Q: The target is prefoldin subunit 4 from Saccharomycetales: MLPADHKPNPEIEVLWEDQERINTFSKLNSRIRVLKDRLKTHEQEKEYLSDVEMELELLDEDDQVQYKIGEAFIYLSQEEALERLQRDTENVDKQIQEEEQQIGETAQQMTALKGLLYGKFGNAINLEA

The starting design is a 75-residue minibinder: GEDEDELREELEEMYDDFLENLAINQLFFMLYFEQNPDDPGSAERAEEYLEFFEFMFDEYYPDYEAAFAKLEANQ

The predicted pose of the binder on its target:
Amino acid sequence: MLPADHKPNPEIEVLWEDQERINTFSKLNSRIRVLKDRLKTHEQEKEYLSDVEMELELLDEDDQVQYKIGEAFIYLSQEEALERLQRDTENVDKQIQEEEQQIGETAQQMTALKGLLYGKFGNAINLEA
Amino acid sequence: GEDEDELREELEEMYDDFLENLAINQLFFMLYFEQNPDDPGSAERAEEYLEFFEFMFDEYYPDYEAAFAKLEANQ
């Protein structure tokens, strides 16, 4: 990683197209960070749902299941917990899939912009996070 | 208090990090206008950069105003 002095070579002319590219890269870099944070949150929710699924396999039919709704926990019958588990798992899986797709698309766009910017400005810039 | 000082330091660090993340963007902006002082599109380009800067700030700190208001309320 190069130092904070990211000054391009003064002999290389900066065009407005270059400004547009570096600005777009910054937007994509912020977007991918947000997407990764959302993905992490949903992956944690998926882990919780997997824990509940394991608990259901261990319980007798008469036992109640502690289930998280929002920030609160409530007790549900085994049937009620299974129904919510199926719905919540489907929802979080869809969210994870969408976020993974968007991360991949965003990363591809960033790689293309890096190629153009490094091709013109070389080691005068550092676009690595 | 001590909690107020910690929040203020956190907000200052957030803004400093934001500015550092945009250092190359700001440098390109400065160099472009130094190289093109008579660009007839300069006002439009400056407006485009300002819109970009505001978009990025809102993206980084969507709740900045709420955090700042909380800090002022503790005075």

Where do they meet?

A: The binder's two helices lie against a target helix that includes Trp16, Gln19, Ile22, Ser26 and Lys27. Its first helix also reaches the target's Phe121 and loop residues Pro8, Val14 and Ile125. All structures and binding outcomes here are predictions, with no measurements behind them.

Q: What does the first trial, N25A+F28Y, do?

A: Predicted affinity is higher. In the first helix, Ala25 gives up asparagine's hydrogen bonds to target Ile22, Asn23 and Ser26 but keeps a backbone bond to Gln19. Tyr28 retains phenylalanine's packing against target Val14, Ile22, Phe121 and Ile125, and adds a hydrogen bond to the Ala124 backbone. Binder Asp17 also gains a salt bridge to target Arg33. Either swap could be responsible, and both enter the working design.

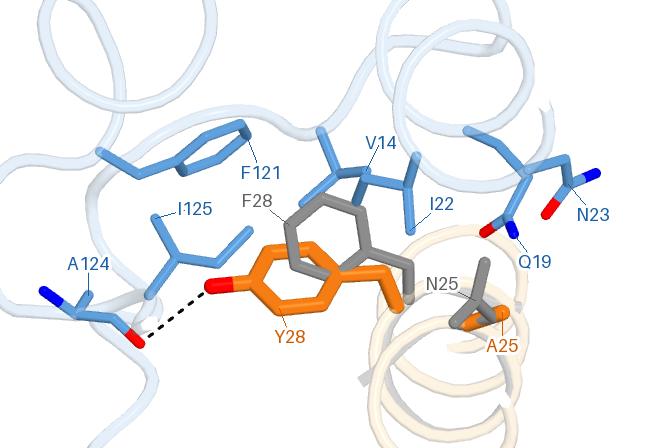
N25A+F28Y near target Gln19, Ile22 and Ala124, with old side chains gray, new ones orange and target residues blue. Throughout, dashed lines are the polar contacts of just the one model drawn; a bond that most other predictions lack is treated as absent in the text.

Q: What about I24W+E48D?

A: It is a far poorer predicted binder, with no reliable placement on the target. Ile24 had rested against target His6 and Ile125, while Glu48, in the second helix, hydrogen-bonded to target Trp16. Tryptophan may be too bulky, or aspartate too short.

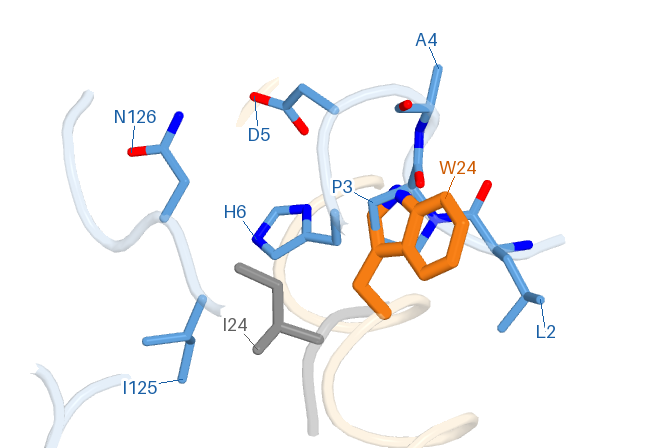
I24W overlaid on the earlier pose, near target His6 and Ile125.

Q: And F18Q+Q35F?

A: Predicted affinity is much lower, and the binding arrangement is uncertain. Phe18 only grazed target Ser30, but Gln35 hydrogen-bonded to the backbone of target Ile12 and Val14. A phenylalanine side chain cannot make those bonds, which may explain the loss.

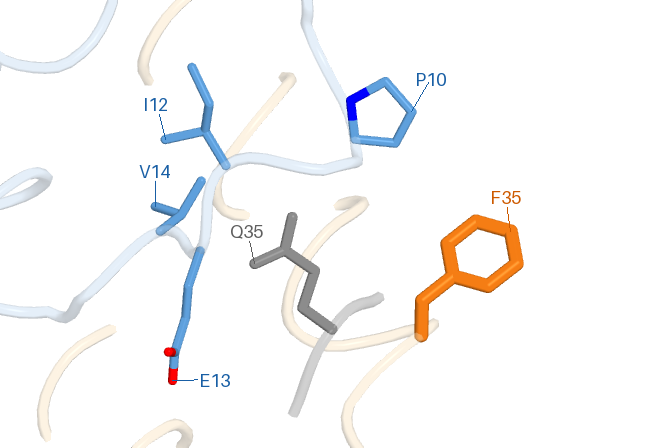
Q35F overlaid on the earlier pose, near target Ile12 and Val14.

Q: How does F29Y+R45Y fare?

A: It is expected to be a much weaker binder, and no dependable complex emerges. Phe29 and Arg45, from different binder helices, both lay against target Trp16. An added hydroxyl or a rigid ring replacing flexible arginine might disturb that fit.

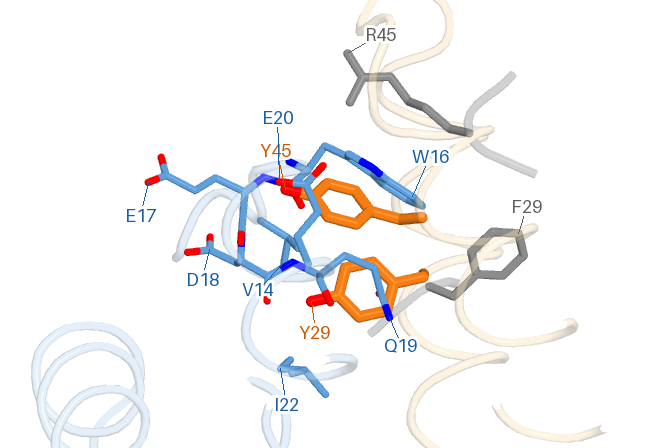
F29Y+R45Y overlaid on the earlier pose, near target Trp16 and Gln19.

Q: What happens with L27A+R45Q?

A: The predicted effect is strongly negative, leaving the pose unresolved. Leu27 had contacted target Leu2 and Pro8, and Arg45 target Trp16. Both swaps shorten a side chain, so either could remove useful packing.

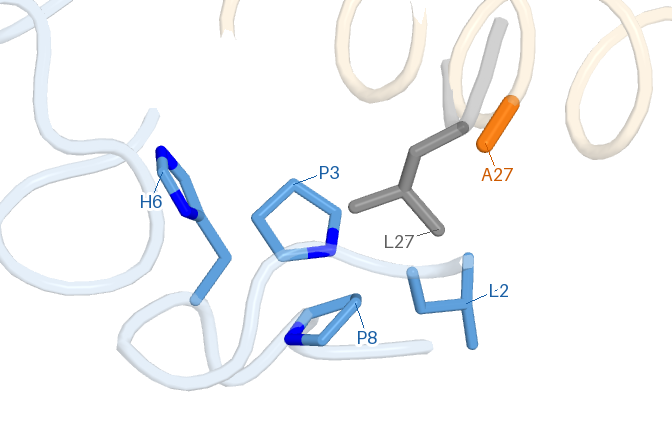
L27A overlaid on the earlier pose, near target Leu2 and Pro8.

Q: And with E20R+Y32F?

A: Predicted affinity is far lower, with no trustworthy pose. Glu20 sat against target His6 and near the like-charged Asp5, so arginine looks attractive by charge. Phenylalanine keeps the ring that Tyr32 laid against target Val14, Leu15 and Trp16. The old contacts don't readily explain this result.

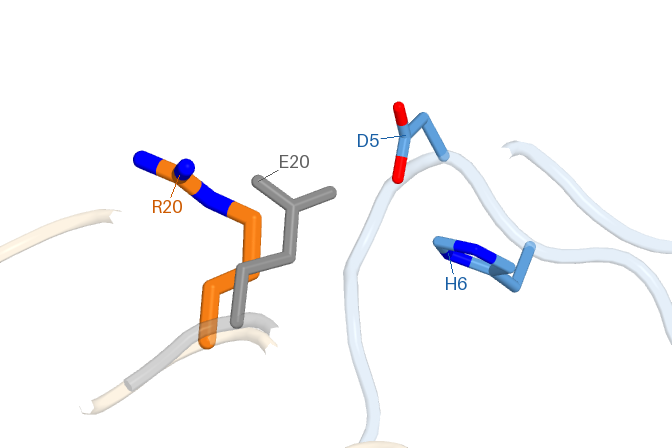
E20R overlaid on the earlier pose, near target Asp5 and His6.

Q: What does Y28F+L31E give?

A: A much poorer predicted binder, in a shifted pose. Phe28 holds none of tyrosine's contacts steadily. Where Leu31 met target Pro8, Glu31 merely brushes target Tyr118 and Ile125. Since Phe28 packed well in the starting design, a charge in this nonpolar patch is a plausible cause, though the trial doesn't isolate it.

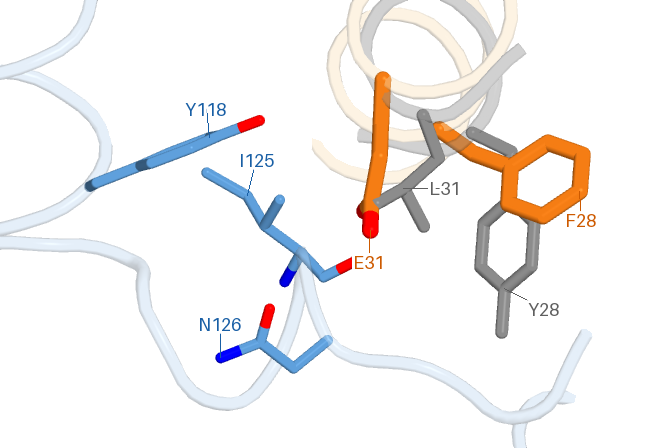
Y28F+L31E with the old binder overlaid on the new pose, near target Tyr118 and Ile125.

Q: How about D17Y+Q35E?

A: Much weaker binding is expected, and the binder has no clear placement. Tyrosine cannot reproduce Asp17's salt bridge to target Arg33 and may lose its hydrogen bond to target Asn29. Glutamate lacks the amide donor that Gln35 can offer the target backbone. Either loss could matter.

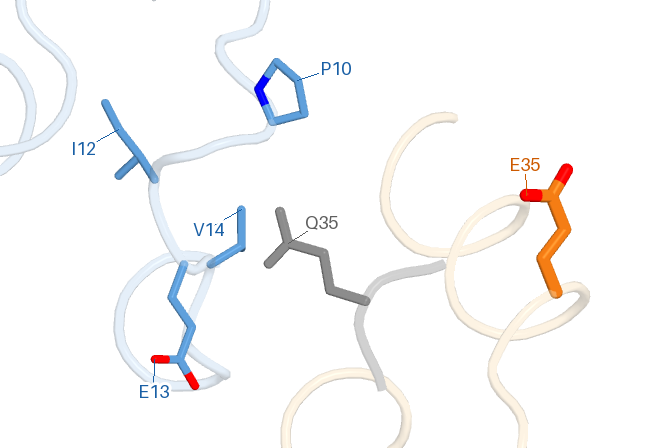
Q35E overlaid on the earlier pose, near target Ile12 and Val14.

Q: And M14E+N21T?

A: The predicted effect is large and negative, with no settled pose. In the first helix, Met14 lightly touched target Arg33, and Asn21 rested on target Ser26. Branched threonine might suit the helix poorly, but these modest contacts leave the cause unclear.

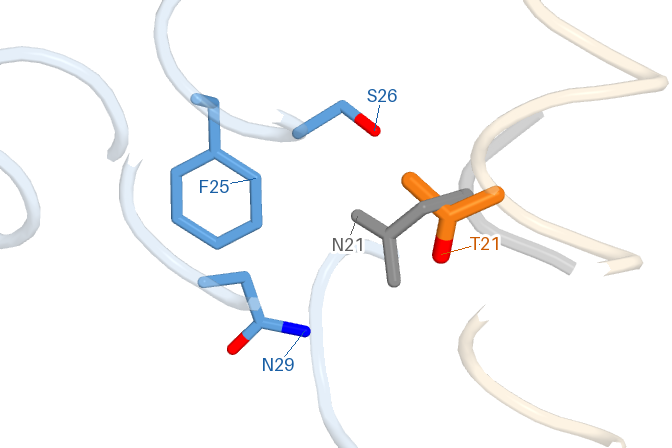
N21T overlaid on the earlier pose, near target Phe25, Ser26 and Asn29.

Q: What comes of L22H+Q35N?

A: Predicted affinity is much lower, again without a credible complex. Leu22 only skimmed target Ser26. Asparagine keeps Gln35's amide but is shorter, so it may fail to reach the backbone of target Ile12 and Val14. Histidine could also contribute.

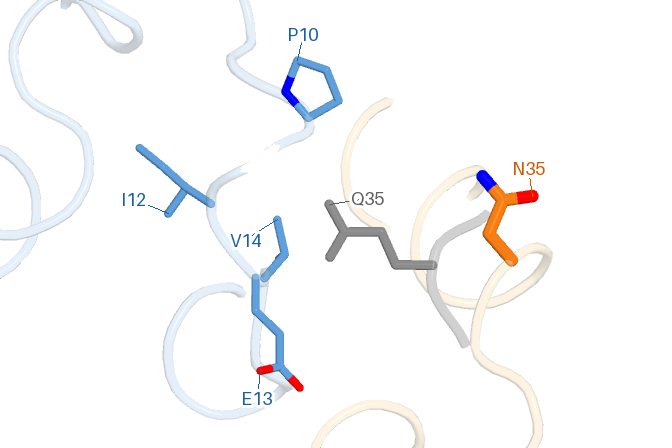
Q35N overlaid on the earlier pose, near target Ile12 and Val14.

Q: What about N36H+Y49F?

A: It is a better predicted binder, and both swaps join the working design. In the binder's loop, Asn36 grazed target Val14, and His36 grazes Glu13 as well. In the second helix, Phe49 keeps tyrosine's light contact with target Gln19 and Asn23, but not Trp16. The benefit may be indirect, since binder Tyr28 gains packing against target Pro8, and binder Leu31 against target Pro10 and Val14.

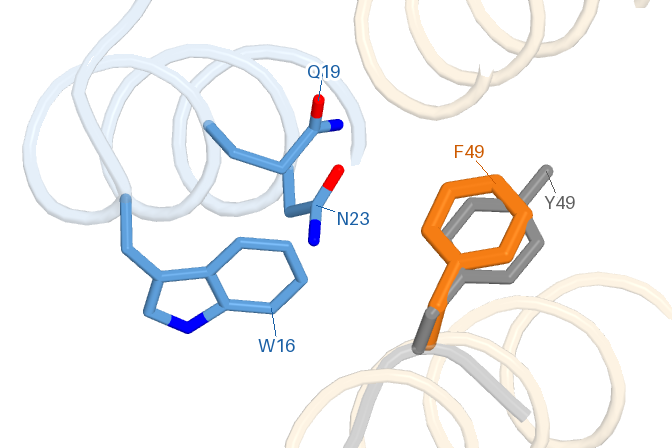
Y49F near target Trp16, Gln19 and Asn23.

Q: How does L27A+A66E compare?

A: Predicted affinity is about the same, so neither swap is kept. Ala27 still meets target Pro8 but loses Leu2 and His6, while binder position 66 has no steady contact either way. This casts suspicion on R45Q in the earlier L27A+R45Q trial, although the working design has since changed.

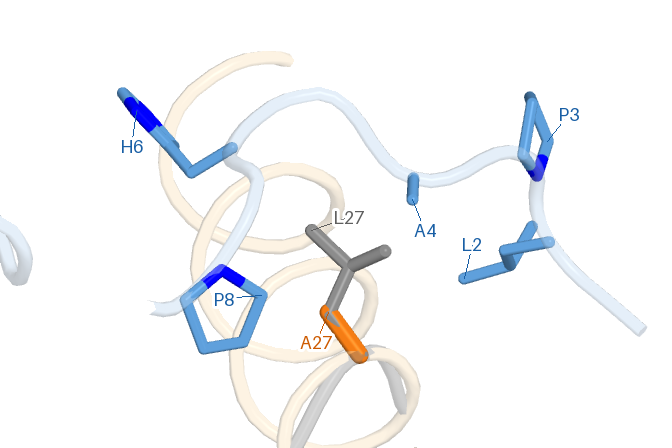
L27A near target Leu2, His6 and Pro8.

Q: And I24T+F55D?

A: It is expected to be a weaker binder. Thr24 keeps isoleucine's contact with target Ile125 but loses His6. Asp55 replaces phenylalanine's packing against target Lys27 with a salt bridge, and binder Asp17 loses its hydrogen bond to target Asn29. The new charge pair may not repay the lost nonpolar contact.

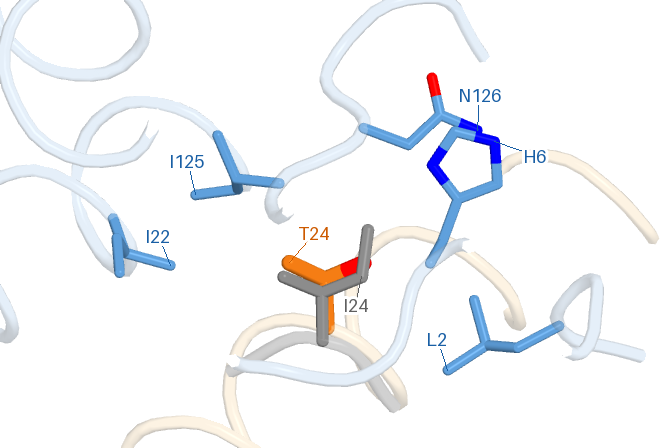
I24T near target His6 and Ile125.

Q: What does H36L+E48Q do?

A: The predicted effect is strongly negative, and the pose becomes uncertain. His36 lay lightly against target Glu13 and Val14. Glu48 hydrogen-bonded to target Trp16 near the like-charged target Glu20. Glutamine should ease that repulsion, but it may accept the bond less well, or leucine may suit the loop poorly.

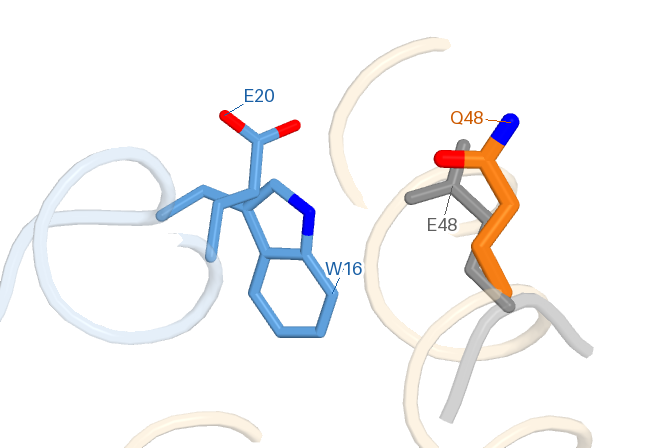
E48Q overlaid on the earlier pose, near target Trp16 and Glu20.

Q: How about E4I+E20H?

A: Predicted affinity is essentially unchanged, and the working design stays. Binder position 4 makes no lasting contact. His20 still lies against target His6, trading glutamate's hydrogen bond with it for one to the target's Asn126 backbone, perhaps an even exchange.

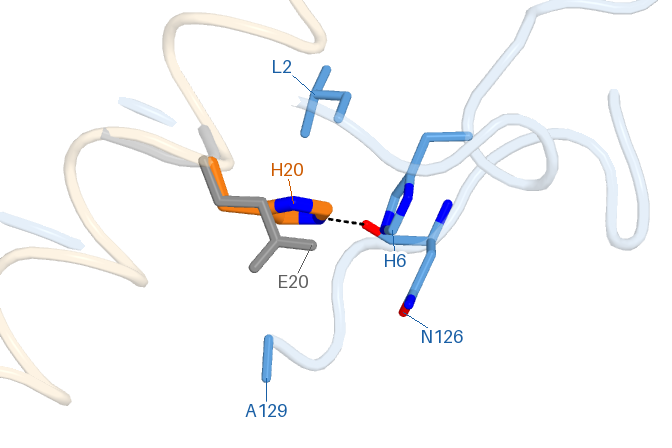
E20H near target His6 and Asn126.

Q: And L11I+E51D?

A: The predicted effect is roughly neutral, and neither is carried forward. These conservative swaps, one in each helix, have no steady target contact before or after, which probably explains it.

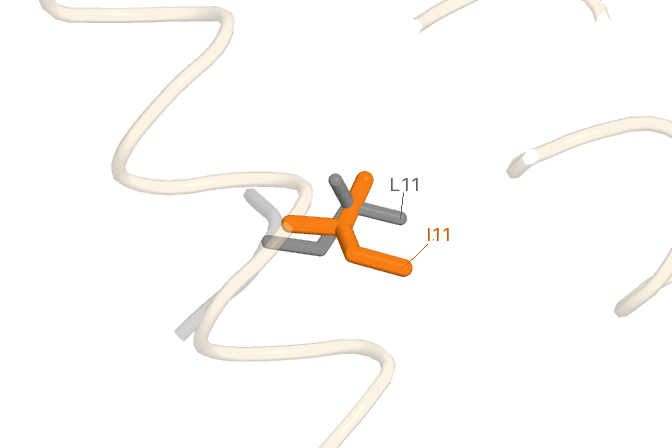
L11I, with no target residue close enough to draw.

Q: What happens with H36N+Y60W?

A: It is a far poorer predicted binder. Trp60, in the second helix, keeps tyrosine's packing against target Ser30 and Val34, adding contact with Arg31 and a hydrogen bond to Ser30. Asn36 no longer brushes target Glu13. Meanwhile, binder Asp17, Glu20 and Asn21 lose interactions with target Asn29, His6 and Ser26, respectively. Local gains may come at the first helix's expense, though neither swap can be singled out.

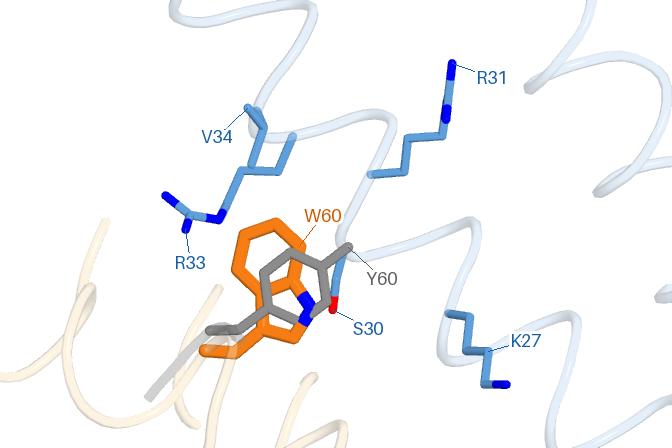
Y60W near target Ser30, Arg31 and Val34.

Q: Which design is best overall?

A: The best predicted binder, with a confidently modelled interface, carries N25A+F28Y+N36H+Y49F: GEDEDELREELEEMYDDFLENLAIAQLYFMLYFEQHPDDPGSAERAEEFLEFFEFMFDEYYPDYEAAFAKLEANQ

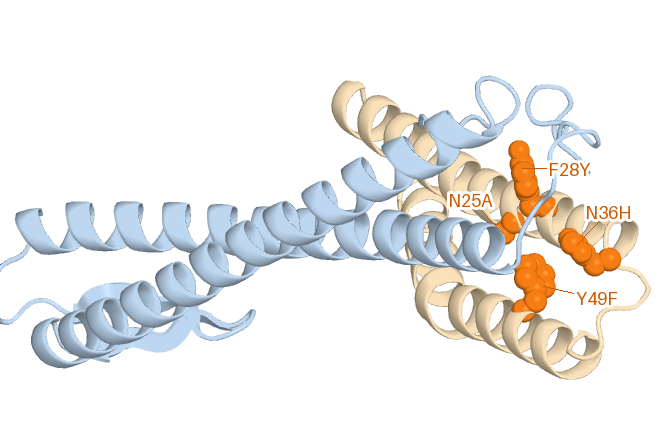
The final complex, with the target pale blue, the binder pale orange and side chains changed from the start as orange spheres.

Q: So what does this target want from a binder?

A: The predictions favor an aromatic and nonpolar center: binder Tyr28 among target Val14, Ile22, Phe121 and Ile125, binder Leu31 against target Pro8 and Pro10, and binder Phe29, Tyr32 and Arg45 around target Trp16. Polar partners flank it, with binder Gln35 bonding to the target's loop backbone, Asp17 to target Arg33 and Glu48 to target Trp16. On the binder, small Ala25 with Tyr28, and His36 with Phe49, are favored as pairs, while Ala27 and His20 appear tolerated.

Because swaps come in pairs, the cautions are inferences. The predictions argue against a charge at binder position 31, replacing Gln35, added bulk at 24 or 60, and trading nonpolar packing at 24 and 55 for polar side chains.